Editing a nanobody against a Rhodocyclales response regulator

The starting design is a 117-residue nanobody that meets its target, a two-component system response regulator from Rhodocyclales, with all three CDR loops and part of its framework. All structures and binding effects described here are computed, and none has been measured.

Target sequence: MSQTKTLTTERGTPLRLLVVVPEQEGESAVERHLARTAAPGCEVIGRAFTETQALHRYFQCVPDVVILDCAVVPEEPARLVGLLKRMAPGSCIIALVGAADSVAACAARALGADAVGLLDDLSGLLDKLAAADTV

Starting design: QVQLQESGGGLVQPGGSLRLSCAASGFTVSKTIMRWYRQAPGEEREFVAFIERFSDSANYADSVKGRFTISRDNGKNTLYLQMNSLKPEDTAVYFCVAKISLREDSWGQGTQVTVSS

Here is the predicted structure of the unmutated complex.
Amino acid sequence: MSQTKTLTTERGTPLRLLVVVPEQEGESAVERHLARTAAPGCEVIGRAFTETQALHRYFQCVPDVVILDCAVVPEEPARLVGLLKRMAPGSCIIALVGAADSVAACAARALGADAVGLLDDLSGLLDKLAAADTV
Amino acid sequence: QVQLQESGGGLVQPGGSLRLSCAASGFTVSKTIMRWYRQAPGEEREFVAFIERFSDSANYADSVKGRFTISRDNGKNTLYLQMNSLKPEDTAVYFCVAKISLREDSWGQGTQVTVSS
């Protein structure tokens, strides 16, 4: 008997992402990684290169997840996490860091990031944060 | 088993109001990305409303802003859409949608809303 338990993935709605990365020519490493590993399950709906832009873009587009490259403010690498959580308590933030045991990783966790990891972890972190809390 | 059941649709005159309900089972509404979409005959599905998981902050399509209000009742595990000042162009099947994983959504069967004289 043919299994008829077809999930509704053909009608999927992409996870809406705001990407906050240091400004550079062309597509960031984060965006390239997302295109390779998470598309079509996600869509980058906004981009920001500074804390001020990130706050503005957040309220402009209201994303499902903010992906913050902590190198955006290298002298205070997780400050935006705290700012976003204060101004948008419902925000969902992945903080990308250079090393799991770094000062940036500790700071991001302490300031309330919903997930912290390396770029290579990103698709798994997105899976975790997108998942329904099933019983 | 994840299940979504919409209700509350019907036939209403322009300027009228309806409240749609989406009863969920198999997952917790307040911890899940939930949205309302609608689809008119021959059209693509259209985003209507979104509510943040951990706050009451909401976002709406421009076409419904100021007229529609999304909300939830965590005790009943139910998502709502209050639709006021209904117009004929709001005629559509309305779906609640839960994001189950990065690449998988669960959609309800839909409830018909018809706004007509």

Numbering runs sequentially along each chain. In CDR1, Lys31 and Arg35 form salt bridges with target Asp133 and Asp64, respectively. CDR2 rests against target Val62. In CDR3, Lys99 and Asp105 hydrogen-bond to target Thr13, while Leu102 nestles among target Leu15, Ala38, Gly41, Leu126 and Asp127. Each trial edits the best design so far, called the parent sequence, and is compared with it.

What does F50L+E52I+R103M do to the starting design?

Prediction: The edits are expected to enhance affinity, and are carried forward. Leu50 meets target Arg16, while Ile52 gives up glutamate's hydrogen bond to target Tyr58 and takes over Phe50's contact with target Val62. Met103 trades a hydrogen bond to target Thr37 for broader packing on Ala38, Pro40 and Gly41. Nonpolar side chains plausibly suit these patches, though no single edit can take the credit.

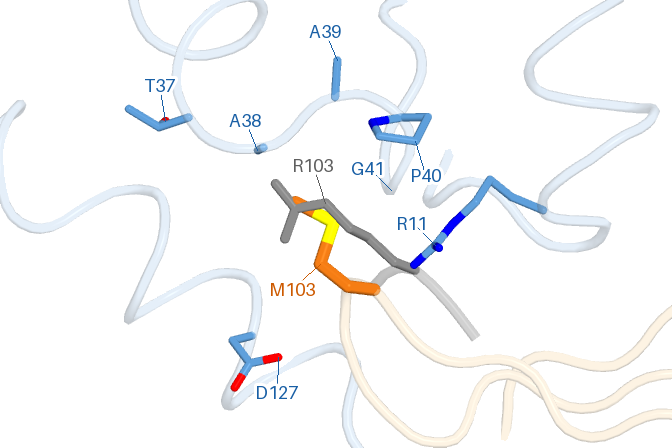
R103M is shown with the old side chain gray, the new one orange, and target residues including Ala38, Pro40 and Gly41 blue. Dashes in these pictures mark polar contacts in a single prediction; the discussion ignores those that don't recur across predictions.

How does K31F+R53S+L102K fare?

Prediction: A large predicted loss, with no reliable placement on the target. The edits remove the salt bridge to target Asp133 and the arginine that hydrogen-bonds to target Leu129. They also put a charge where Leu102 had largely nonpolar neighbours, which may be costly.

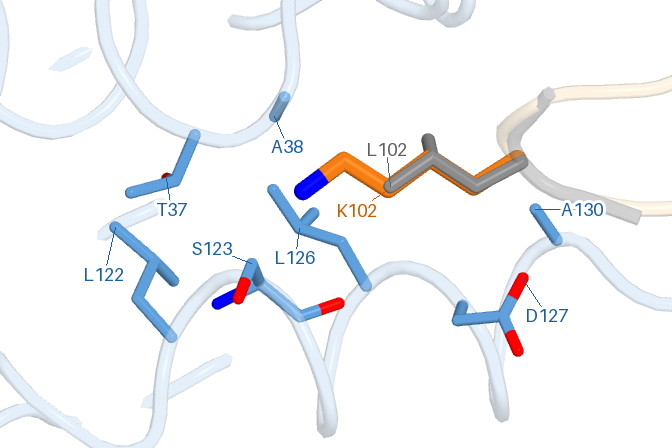
L102K is overlaid on the parent's pose near target Ala38, Leu126 and Asp127.

What about F54R+V97F?

Prediction: This pair is expected to reduce affinity. In CDR2, Phe54 lay against target Gly90; Arg54 instead pairs with target Asp114 but approaches target Lys85, whose like charge may offset the benefit. Phe97 touches target Thr13 as valine did.

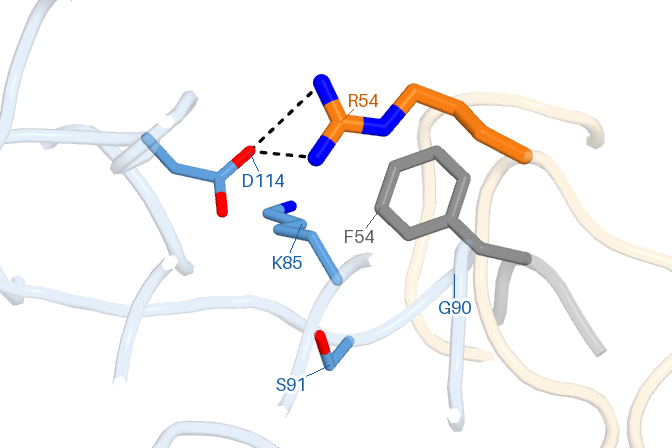
F54R appears with target Lys85, Gly90 and Asp114.

Where does I52W+L102I+D105R lead?

Prediction: To a large predicted loss, with the binding arrangement unresolved. Tryptophan may crowd target Val62, isoleucine branches differently in the Leu102 pocket, and arginine is a poor mimic of Asp105, which hydrogen-bonded to target Gly12 and Thr13.

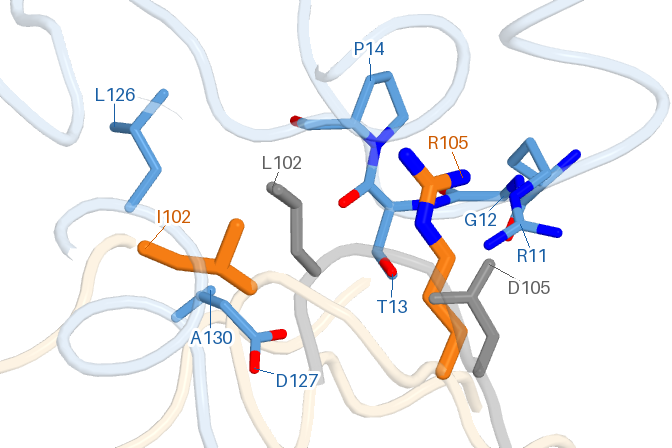
L102I+D105R is overlaid on the parent's pose near target Gly12, Thr13 and Leu126.

What would you expect from S57D+S101T?

Prediction: Modelled affinity is about unchanged, and the parent sequence stays. Both positions only graze the target before and after: binder residue 57 near target Val62 and then Ala88, and binder residue 101 near target Ala130 and Ala131. That probably explains their tolerance.

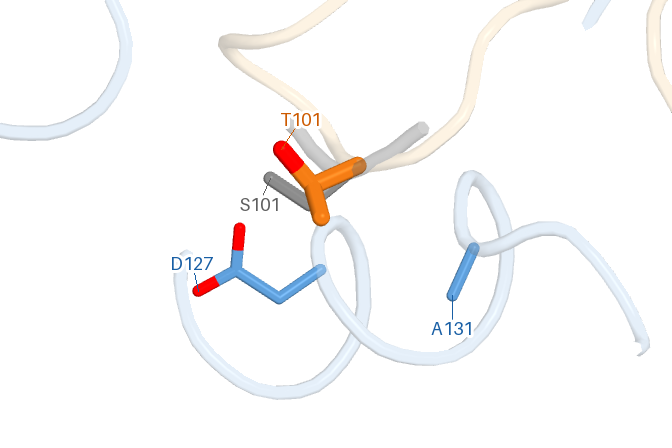
S101T sits beside target Asp127 and Ala131.

What happens with F27N+R35Y in CDR1?

Prediction: Affinity is expected to fall sharply, and no dependable complex emerges. Phe27 leaned on target Ala132, while Arg35 linked the target's Pro14 backbone and Asp64. Neutral tyrosine cannot keep the salt bridge, a likely contributor.

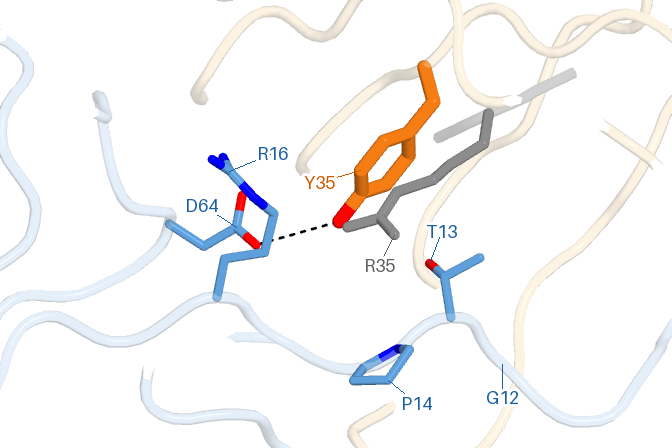
R35Y is drawn with target Thr13, Pro14 and Asp64.

How does N59S+A98V compare?

Prediction: A predicted loss. Ser59 picks up contact with target Val62 as binder Ile52 loses it. Val98, like the alanine before it, hardly reaches the target, but the backbone hydrogen bond to target Ala132 moves from binder Ile100 to Lys99. These small shifts offer no clear cause.

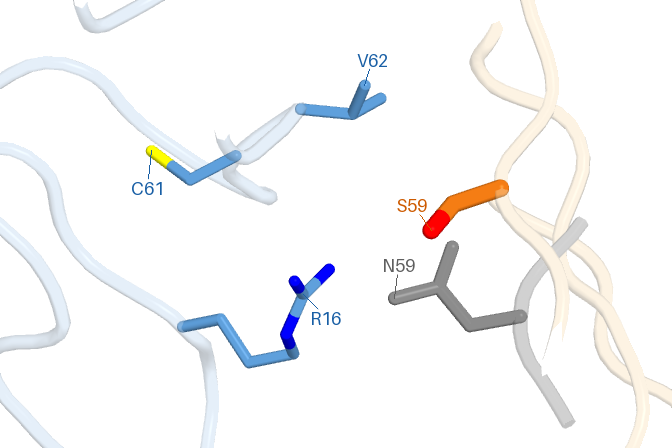
N59S appears near target Arg16, Cys61 and Val62.

What follows from K99L+M103Q in CDR3?

Prediction: These edits are expected to reduce affinity greatly, leaving the nanobody's position uncertain. Leucine's side chain cannot reproduce the hydrogen bond from Lys99 to the target's Thr13 backbone, and polar glutamine may suit target Ala38 and Pro40 less well than methionine.

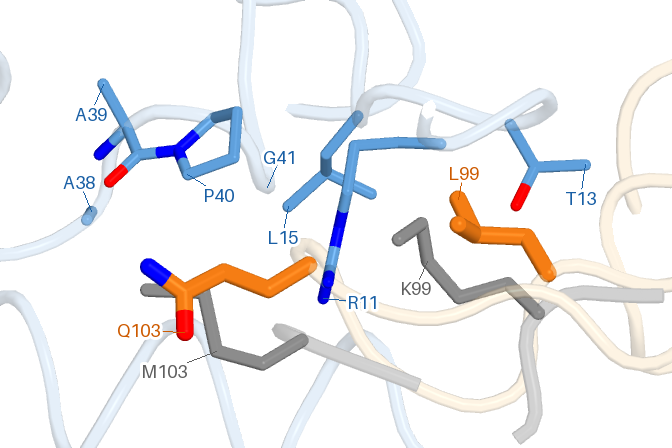
K99L+M103Q is overlaid on the parent's pose near target Thr13, Ala38 and Pro40.

And I33M+I52L?

Prediction: A large predicted loss, without a trustworthy model of the complex. Ile33 contacted target Leu15 and Asp64, and Ile52 covered target Val62. Both replacements remain hydrophobic, which suggests that shape matters at one or both sites.

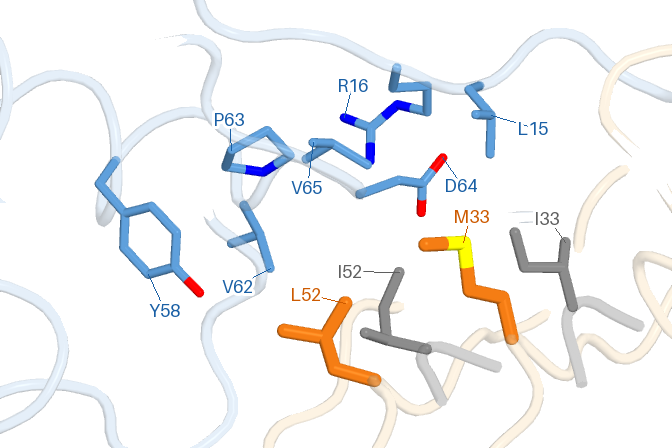
I33M+I52L is shown with target Leu15, Val62 and Asp64.

What is the effect of T28K+F54Q?

Prediction: Computed affinity drops steeply. Binder residue 28 still only skims target Asp133, while Gln54 loses phenylalanine's packing on target Gly90. Elsewhere, binder Thr32, Arg35 and Met103 each shed some packing. That loosening may contribute, but does not fully explain so large a drop.

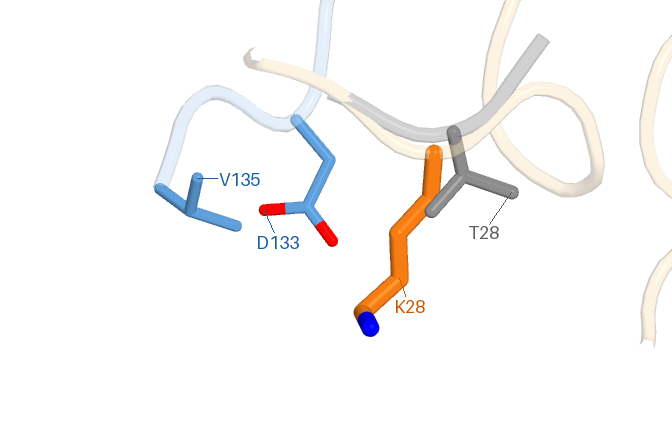
T28K lies near target Asp133 and Val135.

How does the design respond to R53V+F54Q+L102A?

Prediction: With a large predicted loss and no settled binding mode. Alanine probably leaves the pocket beside target Leu126 underfilled. However, the side chains that reached target Leu129 and Gly90 go too, so the cause cannot be isolated.

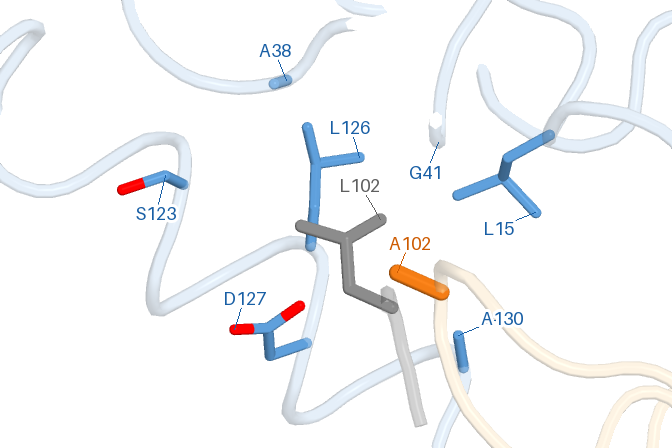
L102A is drawn among target Leu15, Ala38, Leu126 and Asp127.

What does R35Y+F54K bring?

Prediction: It is expected to reduce affinity markedly, and the complex cannot be modelled with confidence. Lysine replaces the ring that lay on target Gly90, and tyrosine again removes the charge facing target Asp64. Both trials containing R35Y point to that salt bridge, though neither tests it alone.

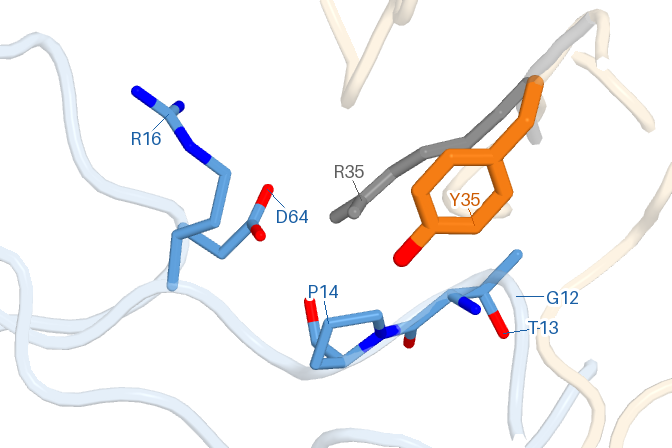
R35Y is overlaid on the parent's pose near target Pro14 and Asp64.

What should we expect of I33L+S57L+D105N?

Prediction: A large predicted loss, with no convincing fit. Position 57 tolerated an earlier edit, so suspicion falls more on the reshaped side chain against target Leu15, or on asparagine altering the hydrogen bonds from Asp105 to target Gly12 and Thr13.

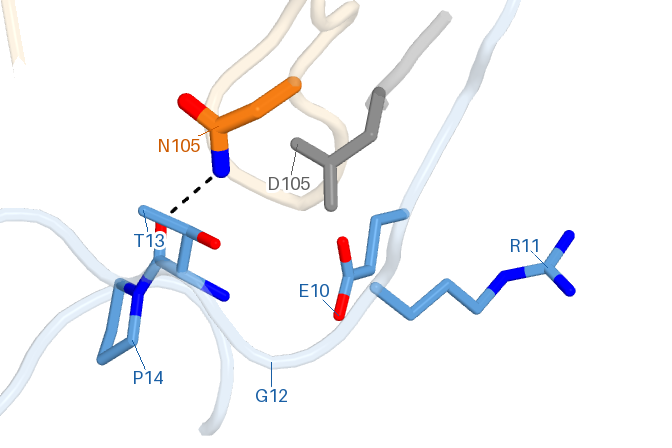
D105N faces the target loop from Glu10 to Pro14.

How does F27W+L102I+M103R turn out?

Prediction: Much weaker binding is expected, and the geometry is undetermined. Tryptophan adds bulk by target Ala132, and isoleucine again reshapes the side chain beside target Leu126. Arg103 was compatible with the starting interface, so its return seems unlikely to be the whole cause.

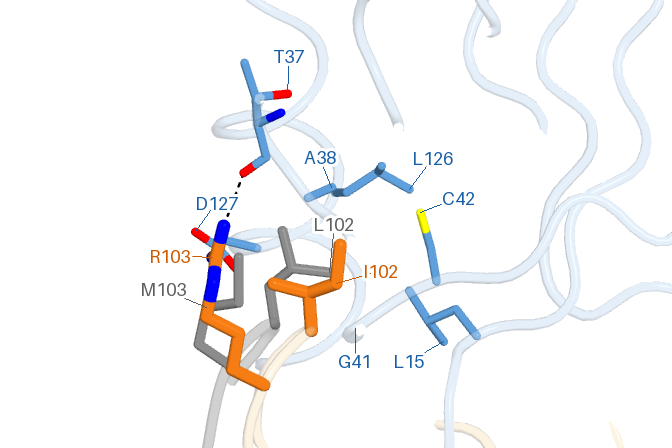
L102I+M103R appears with target Thr37, Ala38, Gly41 and Leu126.

What comes of G26M+I33F?

Prediction: A predicted gain, making this the parent sequence. Phe33 keeps isoleucine's contacts with target Leu15 and Asp64 and also reaches Val65 and Ala130. The ring may fill this space better than the aliphatic side chains tried. Met26 forms a backbone hydrogen bond with target Val135, which glycine only brushed in the previous parent, so either edit could contribute. Binder Arg53 meanwhile loses its hydrogen bond to target Leu129, suggesting that bond is dispensable.

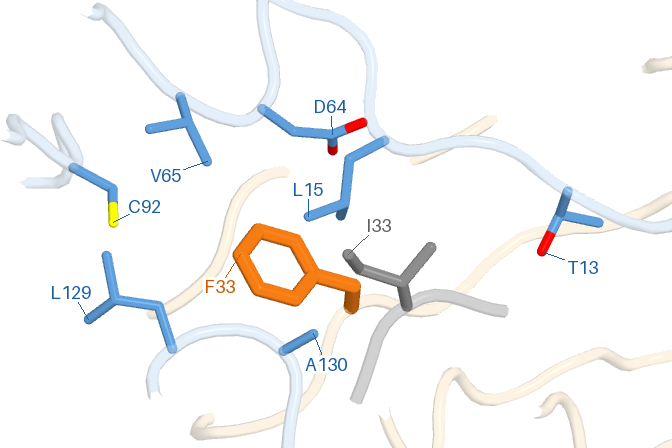
I33F is shown among target Leu15, Asp64, Val65 and Ala130.

Which way does K31R+N59E move the design?

Prediction: Toward a large predicted loss, with no reliable bound structure. In the parent sequence, Lys31 pairs with target Asp133 and Asn59 hydrogen-bonds to target Arg16. Both replacements look complementary in charge, so these contacts do not explain the result.

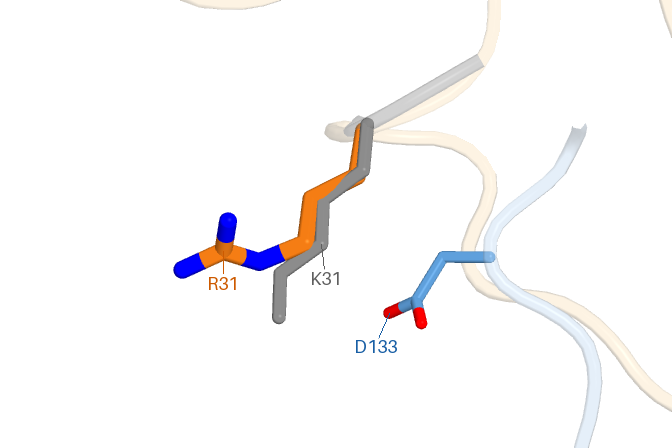
K31R is overlaid on the parent's pose beside target Asp133.

What happens with S101G+E104L?

Prediction: The pair is expected to enhance affinity, and is kept. Leu104 packs against target Thr9, which glutamate scarcely reached. Gly101 stays peripheral but may let CDR3 settle differently: Leu102 adds contact with target Ser123, while the binder's backbone hydrogen bonds to target Ala132 and Val135 disappear. The two edits' contributions cannot be separated.

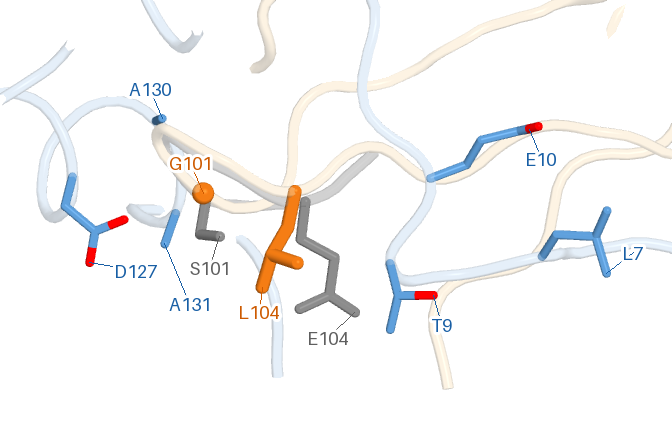
S101G+E104L is drawn with target Thr9, Asp127, Ala130 and Ala131.

The best design overall carries G26M+I33F+F50L+E52I+S101G+R103M+E104L, a large predicted gain over the start, and its interface is modelled with confidence.

Final design: QVQLQESGGGLVQPGGSLRLSCAASMFTVSKTFMRWYRQAPGEEREFVALIIRFSDSANYADSVKGRFTISRDNGKNTLYLQMNSLKPEDTAVYFCVAKIGLMLDSWGQGTQVTVSS

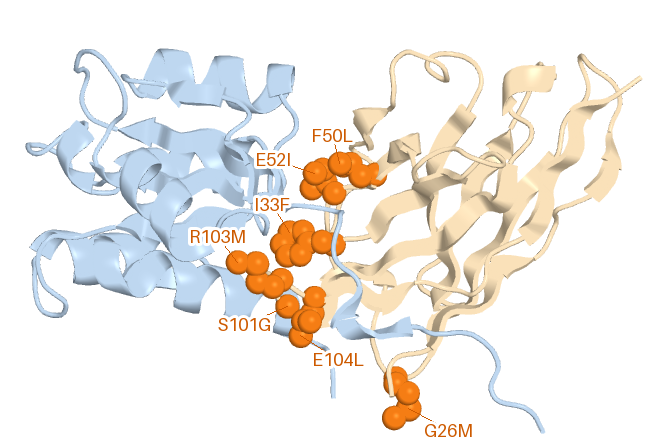
The whole final complex has the target pale blue, the binder pale orange, and side chains that differ from the start as orange spheres.

What, then, does this target want from a binder? Because edits came in groups, the preferences at each position are inferences. The predictions favor keeping a polar core: binder Arg35 paired with target Asp64, and binder Lys99 and Asp105 hydrogen-bonded to target Thr13. Framework residues support it in the final model, with Tyr37 on target Thr13 and Arg45 paired with target Glu10.

Around that core, they favor hydrophobic side chains of particular shapes: leucine at binder position 102 between the target helices bearing Ala38 and Leu126, phenylalanine at 33 against target Leu15 and Val65, isoleucine at 52 on target Val62, methionine at 103 over target Pro40, and leucines at 50 and 104 against target Arg16 and Thr9. They also favor retaining binder Lys31 and Phe54. They argue against neutralizing the polar core, shrinking or charging Leu102, and assuming that a chemically similar replacement will fit.